Researcher: The target is a bacterial carrier domain-containing protein: MISDKLKKSILKTLELEDWDIRDETTADQIPGWDSLNHVRVIMDVEKAYSVRLKGLEILKLKNIGELQRLVDSKHG

The starting antibody Fv, numbered sequentially along each chain, is: VH: QVQLQESGPGLVKPSQTLSLTCSFSGFSLSTSGMGVGWIRQPSGKGLEWLAHIDSKDKKYYNPSLKSRLTISKDTSKNQVSLKITSVTAADTAVYFCAHVLYPGFLLLYWGQGTLVTVSS VL: DIQMTQSTSSLSASVGDRVTITCRASQSVHEVFNWYQQKPGKAVKLLIYYARYLNSGVPSRFSGSGSGTDYTLTISSLQQEDFATYFCQQTVNLPLTFGQGTKLEIK

Structure prediction before any mutation:
């Protein structure tokens, strides 16, 4: 389940008013998710959750649900 | 463990078509977010991106070479091919294939490269 | 096209030295920026991606920093196996472009 916090962070970075984001949603299914915005989404999520993600953790992400679980696993 | 290996002709005469094959293992082009790209390096100098192809068969070409390049994949064989038409001495280089990870066009794993010399 | 410039083509250093390699982009690349290591006869190795994330298996003596147009790769204590050529790269825009490389040589 994608939290409102994560959804709002992604939509703000991508400059979208709304989009249907589900656990299985991949980055290529979301408008505007290019190379630049991929890095921005990661860094803005780190800022929103006050966490630092590791390189290996980022490379393993297959979908938004995995991103949600990753940020939930951090306790800062 | 991801591995990629380039194969090519070694020597090609000017004006002919250079054909390269990348054989890989440890990932599949049937998987979303996966791709393969080609980069070359002329002797003693920098790297030049040529092309890449993703799991959805979307193809990306360096605009400076686009008219001469054709990239294609065979997902069942884990192979990607690159053809360069009308070669000249300027096409002499080491050619690398690499695993491209999307989004971000990250060149995560590279082959060891294969030398192609264009000479009469 | 975004040009990537490594102003130093060759550096001499000794084992144990702190080494800094710089790269400048012709326009902002917004940390969509990578560092690679190349040794003769071997596969090119991704070291740092998105300016600062360390790739799996890369020693912690390597680090990356920078923003906008200016980026830096640092090796905190140079080891024998670190003598190689280092390339920067941007992936913010196509065509993907690389710096010319900085060869790190034993002093």
């Amino acid at each position: 389940m994608i939290s409102d916090k994560l959804k709002k962070s992604i939509l703000k970075t991508l400059e979208l008013e709304d989009w249907d984001i589900r656990d299985e949603t991949t980055a290529d299914q979301i408008p505007g998710w290019d190379s630049l915005n991929h890095v921005r989404v990661i860094m803005d999520v780190e800022k929103a959750y006050s966490v630092r993600l590791k390189g290996l953790e980022i490379l393993k992400l297959k979908n938004i649900g995995e991103l949600q679980r990753l940020v939930d696993s951090k306790h800062g | 463990q991801v591995q990629l290996q380039e194969s090519g002709p070694g020597l090609v005469k000017p004006s002919q078509t250079l054909s390269l094959t990348c054989s890989f293992s440890g990932f599949s082009l049937s998987t979303s977010g996966m791709g393969v790209g080609w980069i070359r390096q002329p002797s003693g100098k920098g790297l030049e991106w040529l092309a890449h192809i993703d799991s959805k068969d979307k193809k990306y070409y360096n605009p400076s070479l686009k008219s001469r390049l054709t990239i294609s994949k065979d997902t069942s064989k884990n192979q990607v091919s690159l053809k360069i038409t009308s070669v000249t001495a300027a096409d002499t280089a080491v050619y690398f294939c690499a695993h491209v990870l999307y989004p971000g066009f990250l060149l995560l794993y590279w082959g060891q490269g294969t030398l192609v010399t264009v000479s009469s | 096209d975004i040009q990537m410039t490594q102003s130093t083509s060759s550096l001499s250093a000794s084992v144990g030295d702190r080494v800094t390699i710089t790269c400048r982009a012709s326009q902002s690349v917004h940390e969509v920026f990578n560092w690679y290591q190349q040794k003769p006869g071997k596969a090119v190795k991704l070291l740092i991606y998105y300016a600062r994330y360390l790739n799996s298996g890369v020693p912690s003596r390597f680090s990356g920093s920078g923003s906008g147009t200016d980026y830096t790769l640092t090796i905190s204590s140079l080891q024998q196996e670190d003598f190689a050529t280092y390339f920067c790269q941007q992936t913010v825009n196509l065509p993907l472009t690389f710096g010319q490389g900085t060869k790190l040589e034993i002093k």

Modeller: Every structure and binding outcome here is computed, not measured.

Researcher: The first variant has proline in place of VL Asn55, which grazes target Leu59 from CDR-L2. How does it bind compared with the starting baseline?

Modeller: It is predicted to bind more weakly, with no reliable pose. Proline may constrain the loop unfavorably.

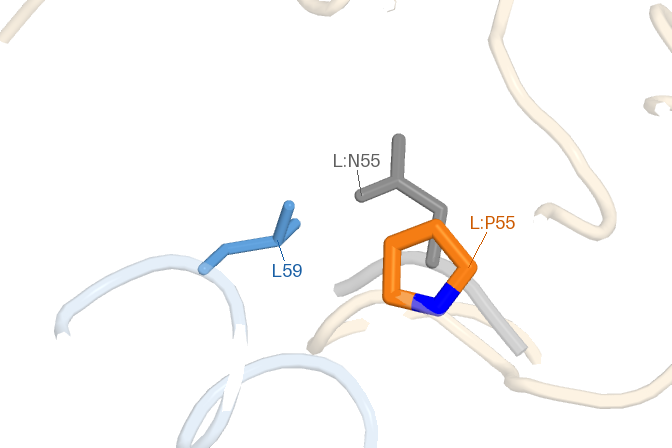
Proline in place of VL Asn55 near target Leu59, with the old side chain gray, the new orange and the target blue. In every panel, a dashed line is a polar contact in that particular model; the text goes by what most predictions agree on, which may be fewer bonds.

Researcher: Next are isoleucine in place of VH Leu108, which grazes target Leu59, and serine in place of VL Tyr53, which hydrogen-bonds to target Glu46 and rests against Glu46, Gly55 and Ile58. Does the fit improve?

Modeller: No, predicted binding worsens greatly, and the pose is uncertain. Losing the aromatic ring may matter, but neither swap is isolated.

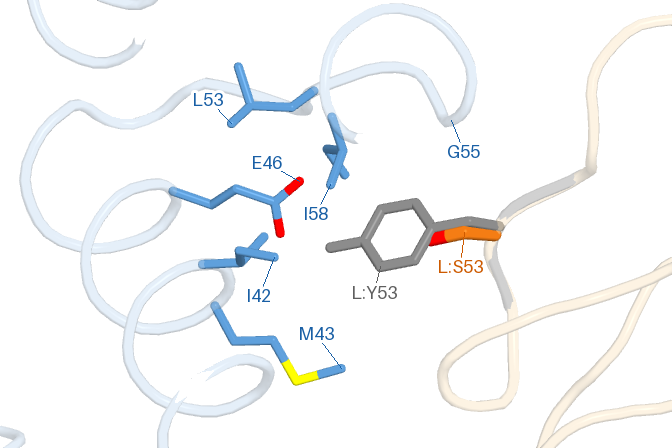
Serine in place of VL Tyr53, overlaid on the baseline pose near target Glu46, Gly55 and Ile58.

Researcher: How would you categorise threonine in place of VH Gly104, which brushes target Ser35 from CDR-H3?

Modeller: Affinity-reducing, by prediction, with no dependable pose. A branched side chain may not fit there.

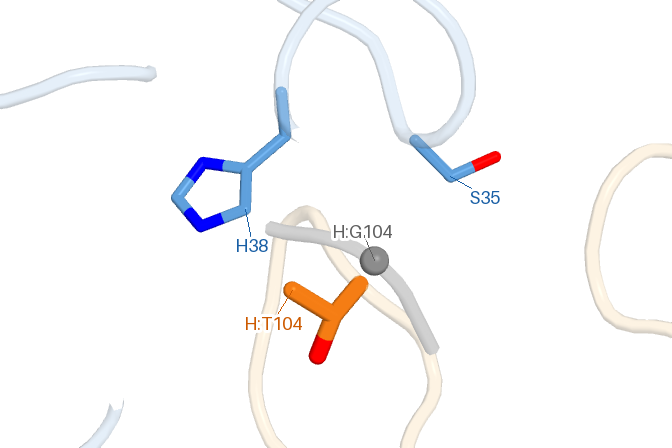
Threonine in place of VH Gly104, near target Ser35 and His38.

Researcher: Is histidine in place of VH Gly104 an improvement when paired with asparagine in place of VH Ser32, which grazes target Asp28?

Modeller: No, a predicted step backward. Without a reliable pose, contacts cannot show which swap is responsible.

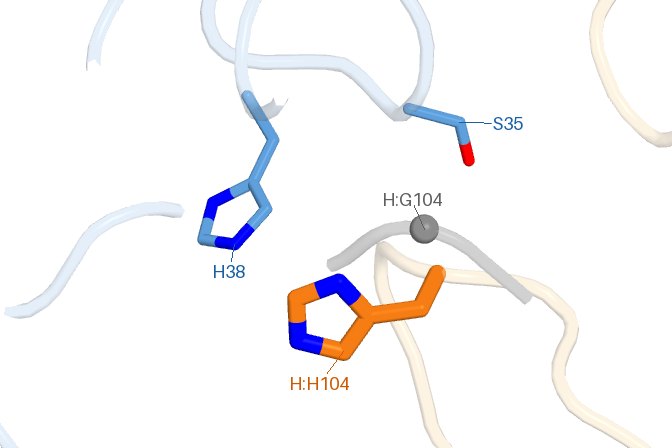
Histidine in place of VH Gly104, near target Ser35 and His38.

Researcher: VL Arg52 lies against target Met43 and salt-bridges target Glu46, close to the target's own Arg52. How does lysine in its place compare?

Modeller: Predicted binding is about the same, so arginine stays. Lysine loses the Met43 packing but keeps both the bridge and the like-charged neighbor, probably leaving the electrostatics similar.

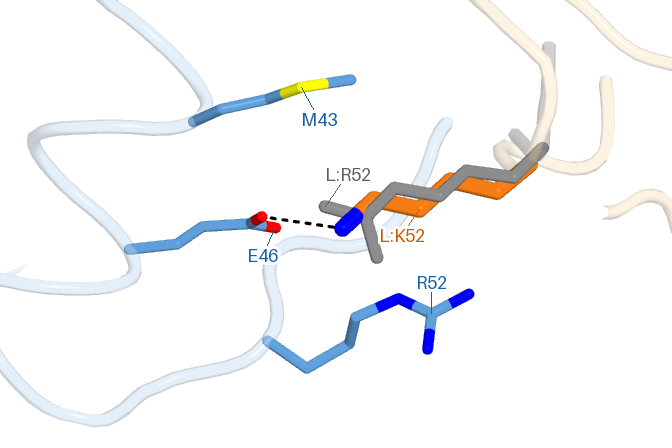
Lysine in place of VL Arg52, near target Met43, Glu46 and Arg52.

Researcher: Does isoleucine in place of VH Phe105, a CDR-H3 residue that hardly reaches target Ser35, improve complementarity?

Modeller: Yes, predicted binding improves greatly, and this becomes the baseline. Isoleucine settles against target Ser35, suggesting that its compact, branched shape suits this helix better than a bulky ring.

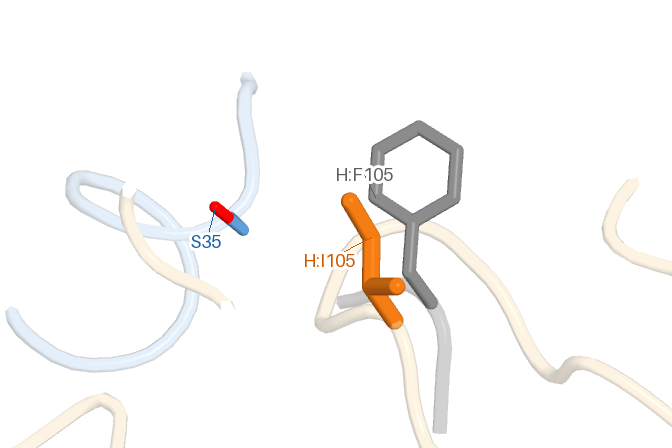
Isoleucine in place of VH Phe105, near target Ser35.

Researcher: How do you class serine in place of VH Gly104, which now brushes target Ser35 and His38?

Modeller: Strongly affinity-reducing in the prediction. Serine keeps those light contacts, while VL Tyr50 gains a hydrogen bond to target His38 and loses its packing against target Ile42. Even a small side chain may shift how the antibody sits.

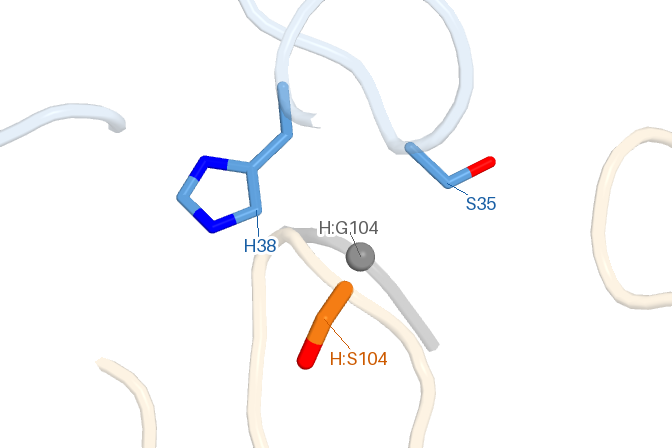
Serine in place of VH Gly104, near target Ser35 and His38.

Researcher: Take alanine in place of VL Glu31, which rests on target Met43, with phenylalanine in place of VL Leu54, which skims target Gly55 and Leu56. Is that an improvement?

Modeller: Yes, a predicted improvement, and both join the baseline. Alanine grazes target Val39 and Met43, phenylalanine keeps leucine's faint contacts, and VL Tyr53 gains packing against target Gly55. Removing a charge beside hydrophobic residues may help, though neither swap can be credited alone.

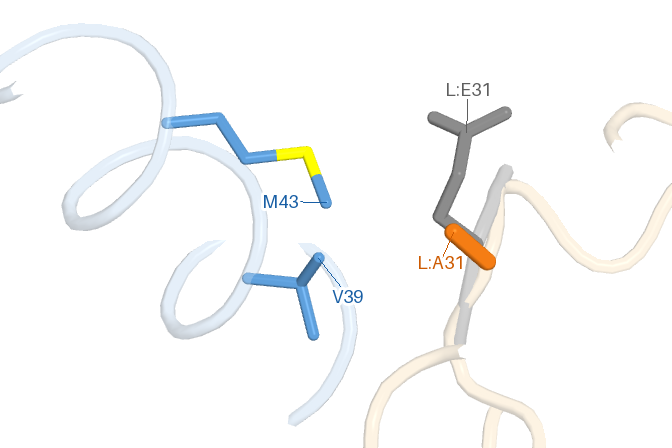
Alanine in place of VL Glu31, near target Val39 and Met43.

Researcher: Framework residue VL Tyr49 lies against target Gly55 and Leu59 and hydrogen-bonds to that glycine's backbone. How does the variant with phenylalanine in its place bind?

Modeller: More tightly, as modelled, so it becomes the baseline. The hydrogen bond goes, but the ring now meets target Ile58 as well as Gly55 and Leu59. This nonpolar patch seems to prefer a ring without a hydroxyl.

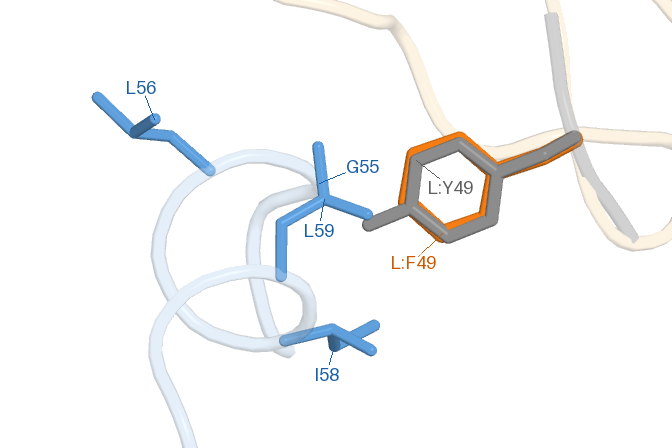
Phenylalanine in place of VL Tyr49, near target Gly55, Ile58 and Leu59.

Researcher: Does the fit improve with tyrosine back in place of VL Phe49 on that patch, plus serine in place of VH Gly104 beside target Ser35 and His38?

Modeller: No, predicted binding worsens greatly. Tyrosine regains its hydrogen bond but loses target Ile58, serine makes only glancing contacts, and VL Tyr53 stops packing against target Glu46. Both swaps may contribute.

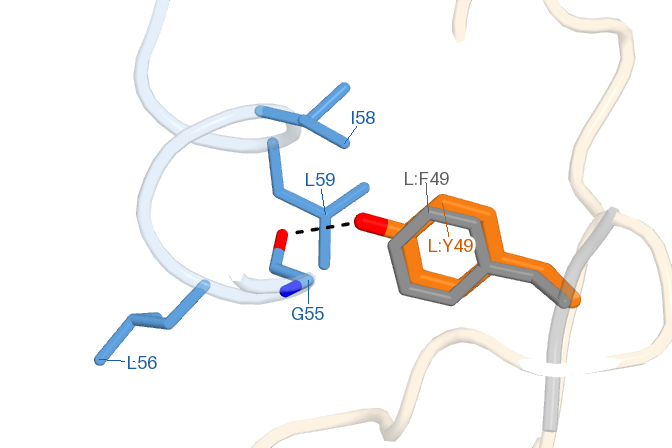
Tyrosine in place of VL Phe49, near target Gly55, Ile58 and Leu59.

Researcher: Which category fits serine in place of VH Gly104 alone, on this baseline?

Modeller: Affinity-reducing, as computed. Serine, like glycine, brushes target Ser35 and His38, but VH Pro103 loses its backbone hydrogen bond to target Ser35. VL Tyr50 and Tyr53 also lose packing against target Ile42 and Glu46, respectively, suggesting a disturbance that spreads across the interface.

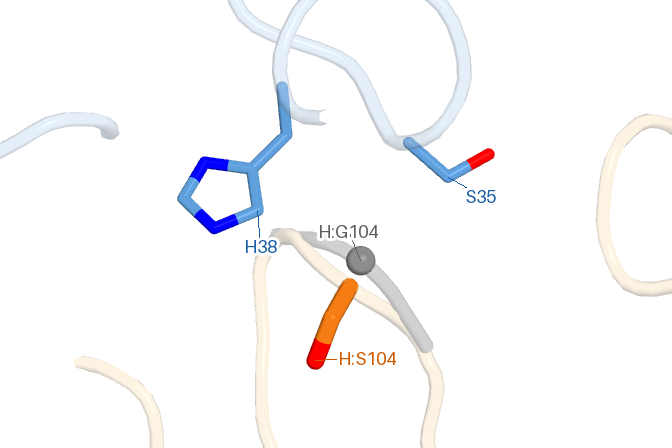
Serine in place of VH Gly104, beside target Ser35 and His38.

Researcher: Consider phenylalanine in place of VL Val32, which nestles against target Ser35, Leu36 and Val39, with glutamate in place of VL Tyr53, which contacts target Glu46 and Ile58. Is that better?

Modeller: No, a large predicted step backward, without a trustworthy pose. Phenylalanine may crowd the helix and glutamate may repel target Glu46, but their effects cannot be separated.

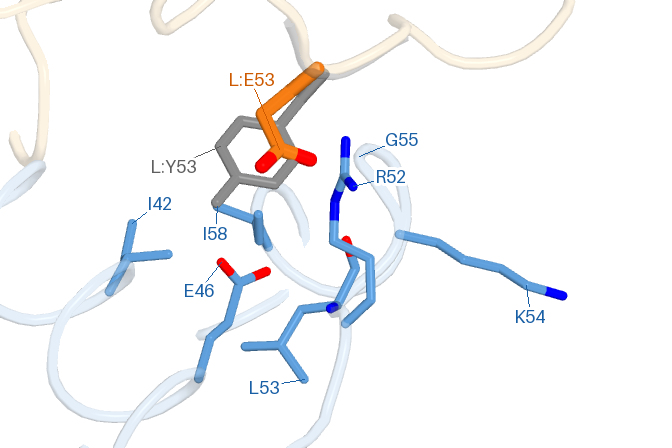
Glutamate in place of VL Tyr53, overlaid on the baseline pose near target Glu46, Arg52 and Ile58.

Researcher: How does binding compare with arginine in place of VL Phe49, which covers target Gly55, Ile58 and Leu59?

Modeller: It is predicted to be far weaker, and no clear pose emerges. Burying a charge against that hydrophobic patch is probably costly.

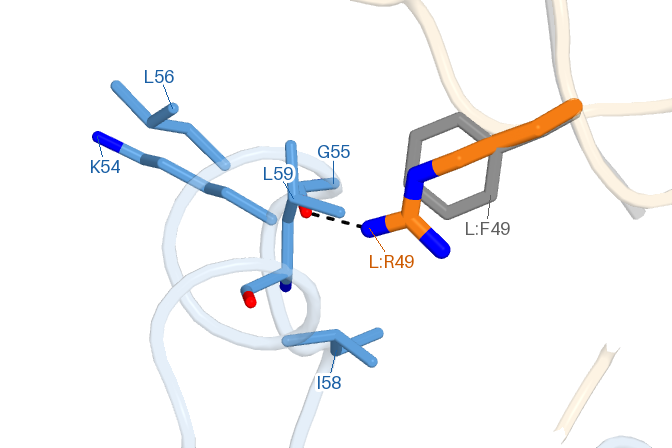
Arginine in place of VL Phe49, near target Gly55, Ile58 and Leu59.

Researcher: Does arginine in place of VH Gly104, with glycine's faint contacts to target Ser35 and His38, improve complementarity?

Modeller: No, modelled binding worsens sharply. Arginine lies against target His38 and hydrogen-bonds to the backbones of target Ile58 and Leu59, while VH Pro103 gains target Asp34. Yet VL Tyr50 and Tyr53 again lose packing against target Ile42 and Glu46. The added contacts apparently cannot repay the disrupted fit.

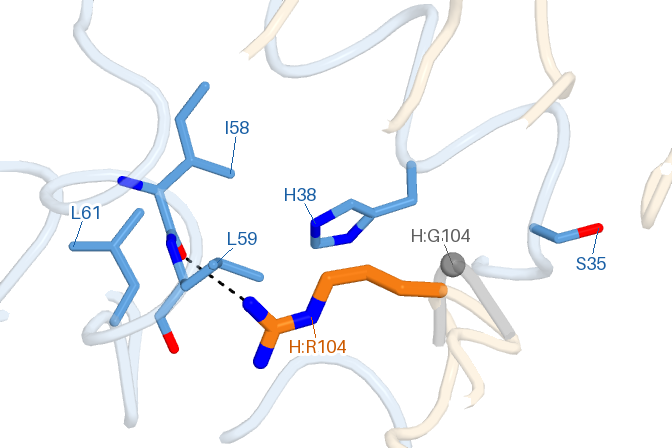
Arginine in place of VH Gly104, near target His38, Ile58 and Leu59.

Researcher: At those same two sites, how would you categorise threonine in place of VH Gly104 with tyrosine in place of VL Phe49?

Modeller: Strongly affinity-reducing, by prediction. Threonine meets target His38, and tyrosine trades target Ile58 for the Gly55 hydrogen bond. VH Ile105, VL Tyr50 and VL Tyr53 lose packing against target Ser35, Ile42 and Glu46, respectively. Both swaps plausibly share the cost.

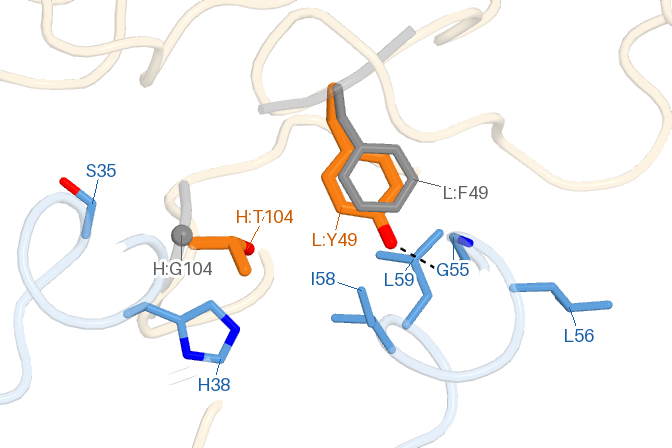
Threonine in place of VH Gly104 and tyrosine in place of VL Phe49, near target Ser35, His38, Gly55 and Ile58.

Researcher: Next come histidine in place of VH Ser32, now hydrogen-bonded to target Asp28, and isoleucine in place of VL Ser56, which skims target Leu56. Any improvement?

Modeller: No, roughly equal in the prediction, so neither is kept. Histidine exchanges that bond for packing against target Thr26, isoleucine still only skims target Leu56, and VH Pro103 loses its backbone bond to target Ser35. Gains and losses may cancel.

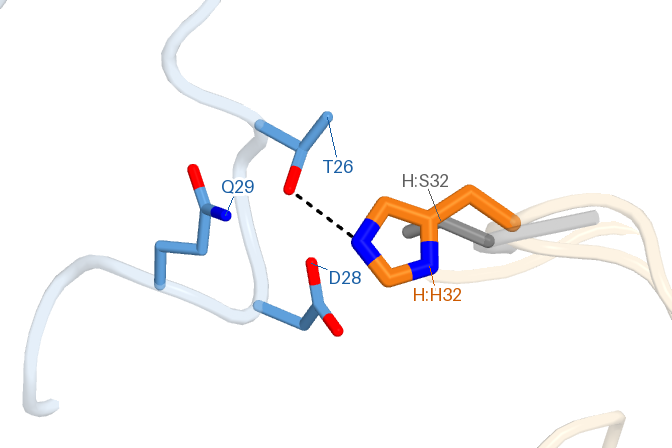
Histidine in place of VH Ser32, near target Thr26 and Asp28.

Researcher: How does the variant with threonine in place of VL Arg52, the salt-bridge partner of target Glu46, bind?

Modeller: Much like the baseline, as modelled, and it is not kept. Threonine and VL Tyr53 hydrogen-bond to target Arg52, the tyrosine also leans on it, and VH Leu101 meets target Leu59. Together with reduced charge repulsion, this may offset losing the bridge and the VH Pro103 backbone bond.

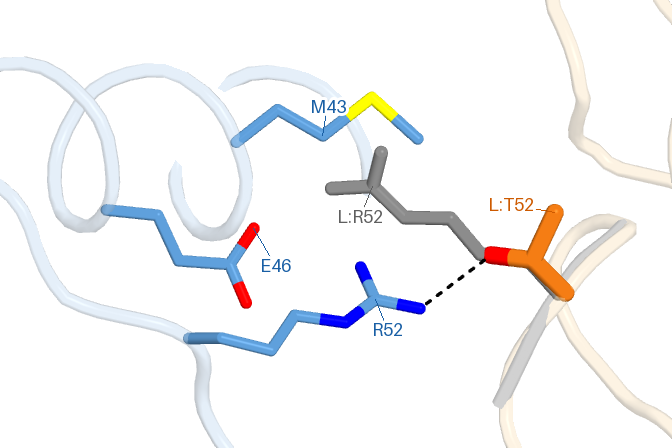
Threonine in place of VL Arg52, near target Met43, Glu46 and Arg52.

Researcher: Does tyrosine in place of that same VL Arg52 improve the fit?

Modeller: No, predicted binding is essentially unchanged, so arginine stays. Tyrosine rests against target Met43. The lost salt bridge may be worth little because it comes with repulsion from target Arg52.

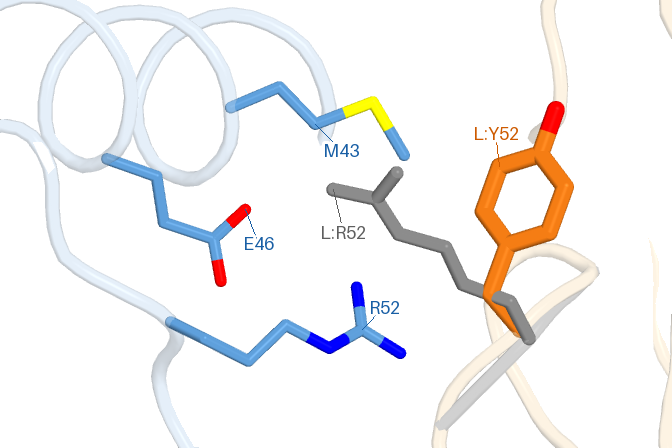
Tyrosine in place of VL Arg52, near target Met43, Glu46 and Arg52.

Researcher: Which design is best overall?

Modeller: The one with isoleucine in place of VH Phe105, alanine in place of VL Glu31, and phenylalanine in place of both VL Tyr49 and VL Leu54. It has a confidently modelled interface and is predicted to bind far better than the start: VH: QVQLQESGPGLVKPSQTLSLTCSFSGFSLSTSGMGVGWIRQPSGKGLEWLAHIDSKDKKYYNPSLKSRLTISKDTSKNQVSLKITSVTAADTAVYFCAHVLYPGILLLYWGQGTLVTVSS VL: DIQMTQSTSSLSASVGDRVTITCRASQSVHAVFNWYQQKPGKAVKLLIFYARYFNSGVPSRFSGSGSGTDYTLTISSLQQEDFATYFCQQTVNLPLTFGQGTKLEIK

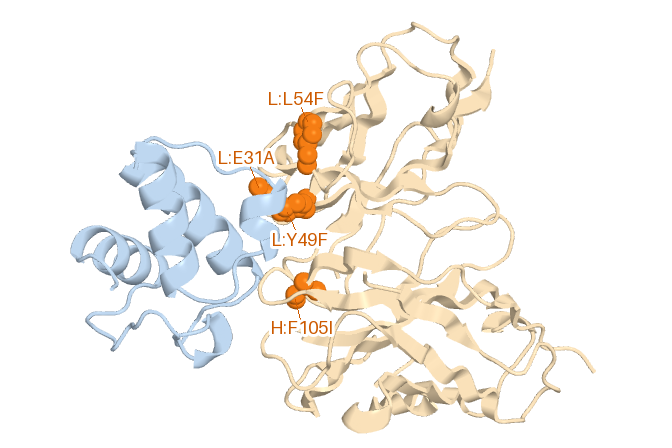
The whole final complex, with the target pale blue, the binder pale orange and the changed side chains as orange spheres.

Researcher: What does this target want from a binder?

Modeller: The predictions favor close, largely nonpolar packing along the target helix that begins at Ser35. Compact VH Ile105 sits against that serine, VH Pro103 hydrogen-bonds to its backbone, and VL His30, Val32 and Val92 cover target Leu36. The VL Tyr50 ring spans target His38, Val39 and Ile42.

They also favor phenylalanine at VL 49 against target Gly55, Ile58 and Leu59, and VL Ala31 with Phe54, supported only as a pair. Polar contacts come from VL Tyr53 to target Glu46, and from VH Ser32 and Lys56 to target Asp28. VL 52 tolerates lysine, threonine or tyrosine.

The predictions argue against arginine at VL 49, proline at VL 55 and, on evidence from paired swaps only, replacing VL Tyr53. Most consistently, they favor keeping glycine at VH 104, where every variant with a side chain fares worse, even when it adds contacts.